A binder for this site on an RNA polymerase sigma factor from Bacillaceae faced a mixed chemical problem. The target's helices presented aromatic and aliphatic side chains interspersed with serines and charged residues, so covering the greasy surface also meant accommodating polar groups that would otherwise face water. All structures and binding outcomes described here were computed, and none was measured.

The target sequence was: MNSRYQVMVELYEGFLLYARNWSNEWNMSNQIGLSPSHILILELLENQSLRPSSLAACLHITTGGITGLTNKLVKDGLVDRKPLIEDRRAIGLYITSAGKAMLKKAREQKYQQMQKMFGVLTDSELIQLKQMILKLNRAD

The starting design, a 65-residue minibinder, was: SNERREELLRMVEGKFPDPGQKLLRNIARGLVEEMIEEAGDEEIDEETFAKALELVFYFAFFFTR

The binder's third helix supplied an aromatic cluster, including Phe57, Tyr58, Phe61 and Phe62. Its second helix laid Leu23, Ile27 and Leu31 across the surface around target Phe15 and Leu16, while its first helix reached target His60.

The first step was F61W, and its predicted effect on binding was positive. On the third helix, Phe61 had sat among target Trp26, Ile39, Leu40, Glu43, Ala106 and Lys110. Tryptophan kept most of that packing and formed a hydrogen bond to Glu43. An indole ring carries an NH donor that phenylalanine lacks, which probably suited a greasy pocket bordered by a carboxylate. Trp61 entered the baseline, the best design so far.

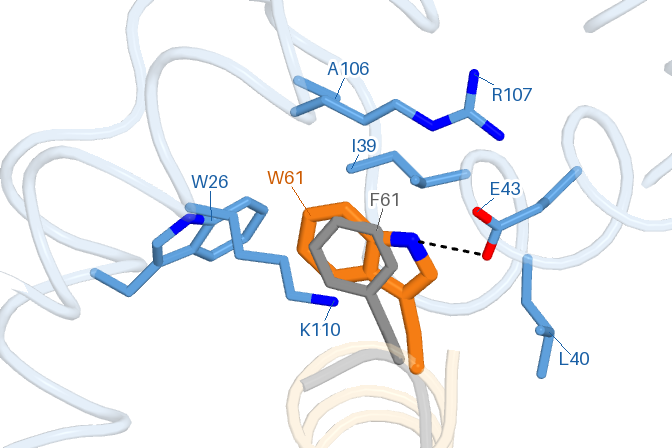
F61W is shown with the old side chain in gray, the new one in orange, and target residues including Trp26, Glu43 and Lys110 in blue. Dashes in these pictures mark polar contacts in a single prediction; the text counts only contacts that most of the models share.

Next came G20E, with predicted affinity maintained. Gly20, in the loop before the binder's second helix, had hydrogen-bonded to target Asn137 through its backbone. Glutamate made the same bond and its side chain added no contact, so the baseline stood.

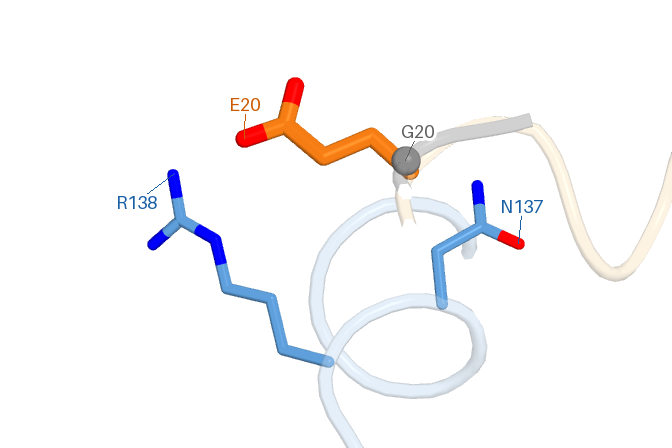
G20E is shown beside target Asn137 and Arg138.

It was W61F with F62R that followed, and modelled binding became far worse. The variant could not be placed reliably on the target. In the baseline, Trp61 had bonded to target Glu43, while Phe62 had rested against target Trp22, Lys110, Gln113 and Met114. Removing the indole donor and putting a positive charge near Lys110 could both have hurt, but their shares could not be separated. The pair was discarded.

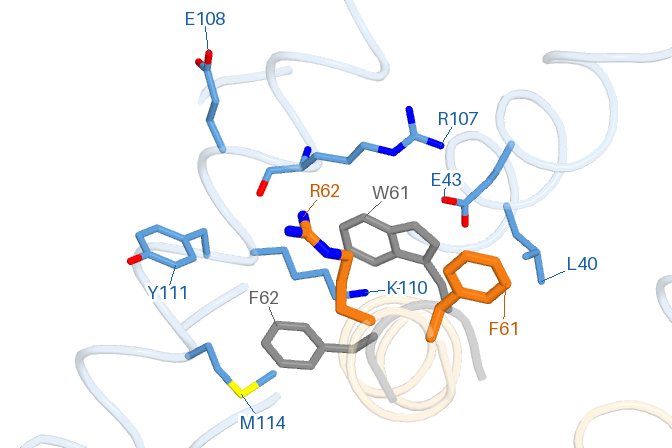
W61F and F62R are laid onto the earlier design's pose, near target Glu43, Lys110 and Met114.

Y58D greatly weakened predicted binding and left no dependable model of the complex. On the third helix, Tyr58 had packed against target Trp22, Ser23, Trp26 and Pro36 and hydrogen-bonded to Gln113. Aspartate was probably too short to cover that surface, and its charge would have been costly to shield from water. Tyrosine stayed.

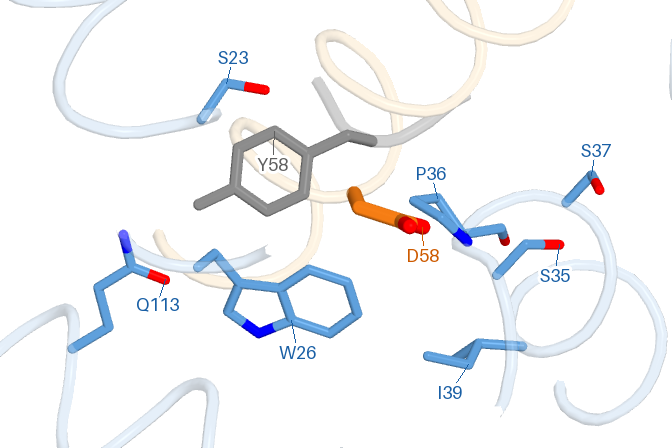
Y58D is laid onto the earlier design's pose, among target Ser23, Trp26, Pro36 and Gln113.

After E7P and L55F, the binder showed a large loss in computed affinity, and its placement became uncertain. Glu7 on the first helix had only grazed target Thr62, as Leu55 on the third had grazed target Ser23, so the old contacts explained little. Proline might have disrupted its helix, or the bulkier phenylalanine might have crowded its neighbours. Neither change was tested alone or kept.

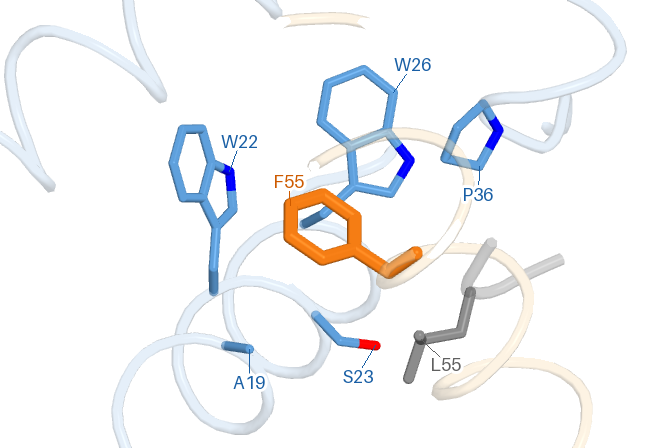
L55F is shown near target Ala19, Trp22, Ser23 and Trp26.

The G20D variant was predicted to bind about as well as the baseline. Aspartate preserved the loop's backbone bond to target Asn137, just as glutamate had, consistent with an interaction that asked little of the side chain. Binder Lys22 gained a hydrogen bond to the backbone of target Ala139 without evident benefit, and Gly20 remained.

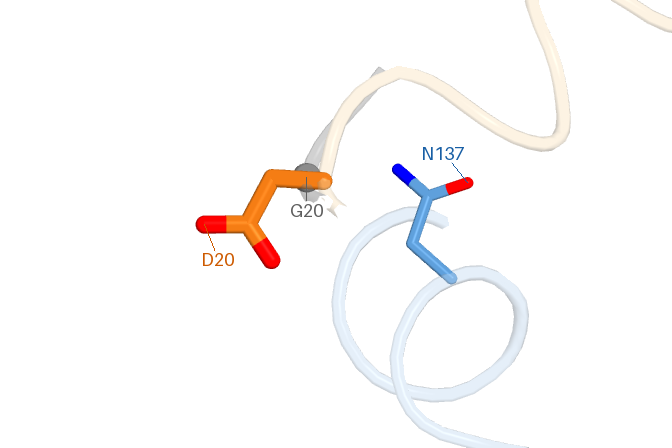
G20D is shown beside target Asn137.

The combined effect of L23F and F57H on predicted binding was positive. On the second helix, Phe23 kept leucine's contacts with target Phe15, Ile133 and Asn137 and also reached Leu136. On the third, His57 still lay against target Pro36, Ser37 and Leu59, exchanged Ile61 for Leu40, and added hydrogen bonds to Ser37 and the Leu59 backbone.

The larger side chain at position 23 plausibly filled a hydrophobic patch more fully, while histidine offered a flat ring whose nitrogens could satisfy nearby polar groups. Either or both could have produced the gain, and both joined the baseline.

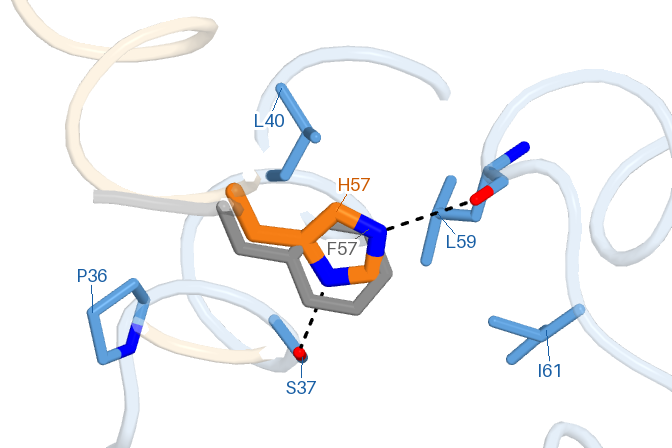
F57H is shown among target Pro36, Ser37, Leu40, Leu59 and Ile61.

The next step paired E38R with F63Q, and computed affinity was maintained. Glu38 on the second helix had only brushed target Arg20, while Phe63 on the third had leaned on target Trp22 and Met117. Neither replacement held a lasting contact. Nearby, binder Thr64 gained hydrogen bonds to target Glu43 and Lys110 as binder Arg65 lost its salt bridge to Glu43, so gains may have offset losses. The baseline was unchanged.

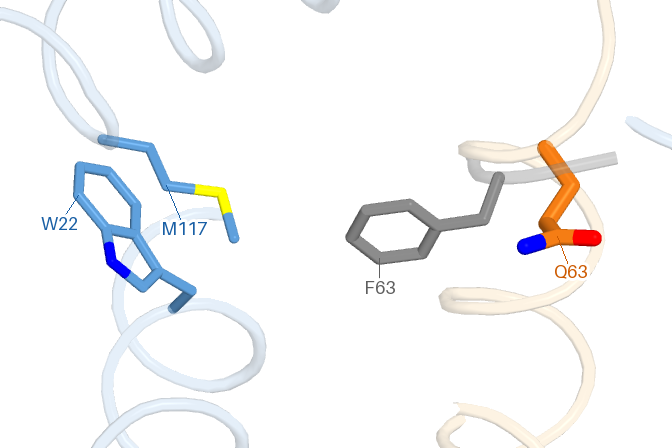
F63Q is shown with target Trp22 and Met117.

It was F62L with F63Y that came next, and modelled binding held. Leu62 packed against target Trp22, Lys110 and Met114, though it lost phenylalanine's contact with Gln113 and backbone bond to Lys110. Tyr63 found no stable partner. In this setting, an aliphatic side chain seemed adequate at position 62, and the packing at 63 again looked dispensable. Neither change was carried forward.

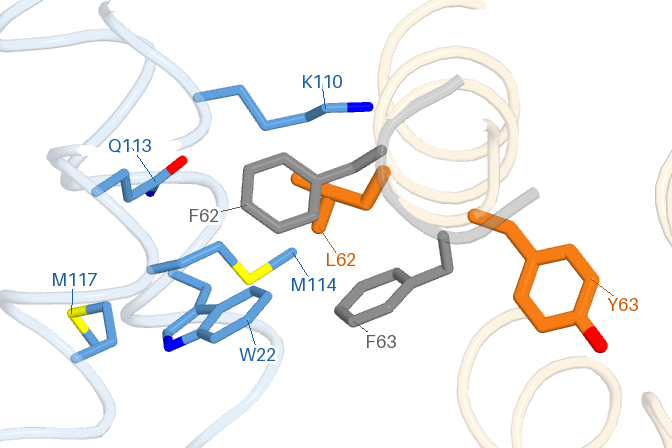
F62L and F63Y are shown near target Trp22, Lys110, Met114 and Met117.

K15L greatly improved predicted binding. On the first helix, Lys15 had hydrogen-bonded to the backbone of target Cys58, whereas leucine settled against target Leu59 and His60. A flexible lysine pays for such a bond by giving up motion and some of its surrounding water, so compact nonpolar packing was probably the better bargain. The gain came even though binder Arg65 lost its salt bridge to target Glu43. Leu15 joined the baseline.

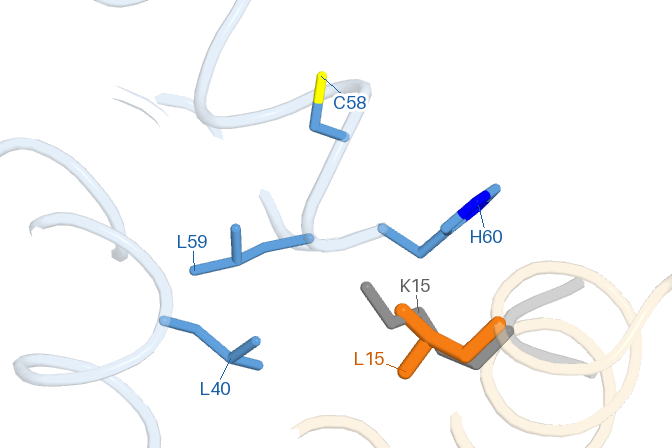
K15L is shown beside target Cys58, Leu59 and His60.

After Y58F, predicted affinity was on a par with the baseline. Phenylalanine retained the packing against target Trp22, Ser23, Trp26 and Pro36 but, lacking the hydroxyl, lost the hydrogen bond to Gln113. That bond apparently added little, as often happens when water can satisfy the same groups. Tyr58 was retained.

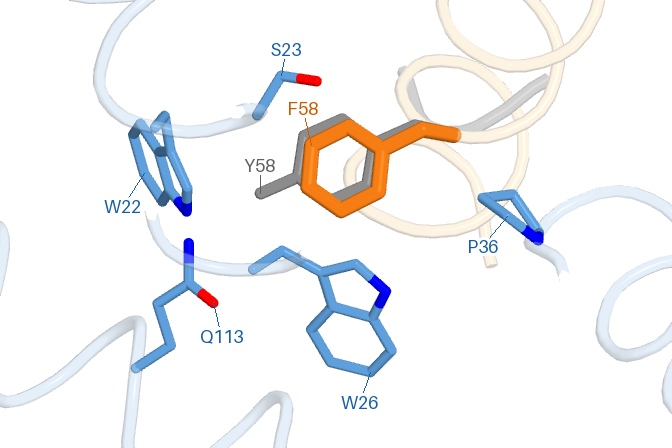
Y58F is shown among target Trp22, Ser23, Trp26, Pro36 and Gln113.

The G20E variant, now made from the newer baseline, was expected to bind about as well as its parent. The backbone bond to target Asn137 persisted once more. Elsewhere, binder Phe63 shifted from target Trp22 to Met117 with no apparent consequence, and the change was set aside.

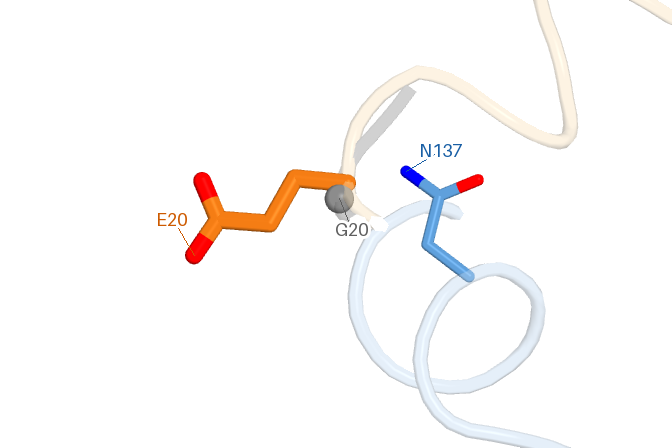
G20E is shown next to target Asn137.

The predicted effect of M35I with Y58F was neutral. Position 35 on the second helix did not consistently touch the target as either methionine or isoleucine, and Phe58 again kept the ring's packing without the bond to target Gln113. Neither was adopted.

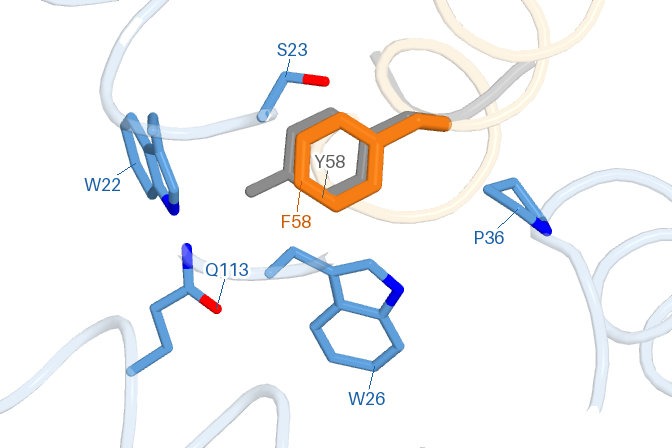
Y58F is shown with target Trp22, Trp26, Pro36 and Gln113.

Then came E34R with Y58F, and computed affinity was maintained. On the second helix, Glu34 had touched target Leu16 and formed a salt bridge with target Arg20. Arginine paired with target Glu13 instead, so the charge reversal probably traded one ionic partner for another. Phe58 packed as before, and the baseline stood.

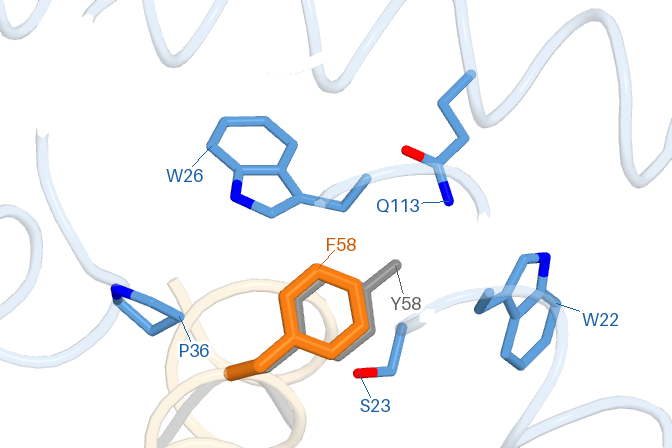
Y58F is shown against target Trp22, Ser23, Trp26 and Pro36.

It was N26I that was tried next, and predicted binding held. Asn26 on the second helix had lacked a regular target partner, whereas isoleucine reached target Tyr12. The added hydrophobic contact brought no clear benefit, for reasons the contacts did not reveal, and the change was not kept.

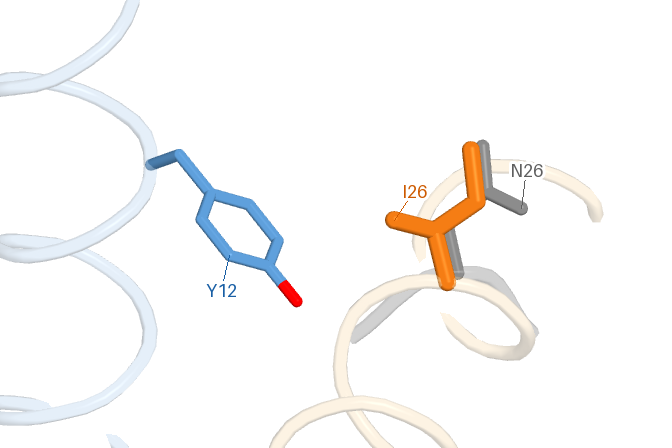
N26I is shown beside target Tyr12.

E34R alone had no appreciable effect on modelled binding. Arginine again gave up the contacts with target Leu16 and Arg20 for a salt bridge to Glu13. This supported the inference that position 34 could take either charge because the target offered a partner for each. Glu34 stayed.

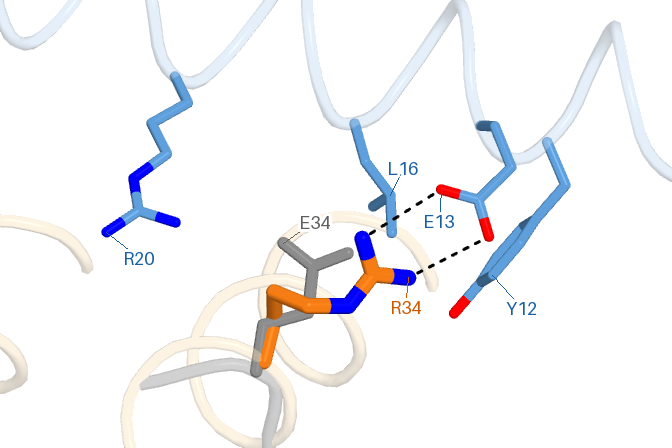
E34R is shown among target Tyr12, Glu13, Leu16 and Arg20.

After Y58K, the binder roughly matched the baseline in predicted affinity. Lysine lost the bond to target Gln113 but still lay against Trp22, Trp26 and Pro36, and it hydrogen-bonded to target Ser23 and Asn27. Its long hydrocarbon stem could apparently stand in for a ring, and a positive charge generally suits tryptophan faces better than a negative one. That would explain why lysine and phenylalanine were tolerated where aspartate was not. The baseline kept tyrosine.

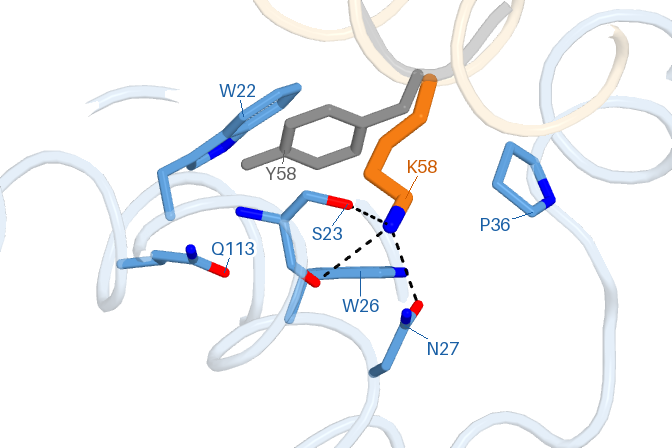
Y58K is shown among target Trp22, Ser23, Trp26, Asn27 and Pro36.

The best design overall carried K15L, L23F, F57H and F61W, and it was predicted to bind far better than the start, with a confidently modelled interface. Its sequence was: SNERREELLRMVEGLFPDPGQKFLRNIARGLVEEMIEEAGDEEIDEETFAKALELVHYFAWFFTR

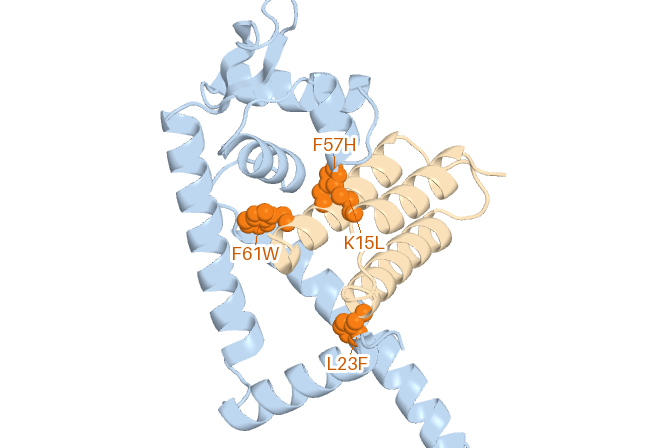
The whole final complex is shown with the target in pale blue, the binder in pale orange, and side chains that differ from the start as orange spheres.

For this target, the predictions favored hydrophobic packing, with polar groups placed where they had partners. On the binder's third helix, that meant tryptophan at 61, bonding to target Glu43, and a ring or long side chain at 58 against target Trp22 and Trp26. On the first helix, it meant leucine at 15 against target Leu59 and His60. Phenylalanine at 23 and histidine at 57 were favored as a pair. Binder Ile27 and Leu31 supplied further packing, and Glu54 bonded to target Ser35 and Ser37, although these positions were never varied.

The predictions left latitude at binder positions 20, 26, 35, 38 and 63, allowed either charge at 34, and accepted phenylalanine or leucine at 62. They argued against a short acidic side chain at 58, against arginine at 62 combined with the loss of Trp61, and against proline at 7 combined with phenylalanine at 55.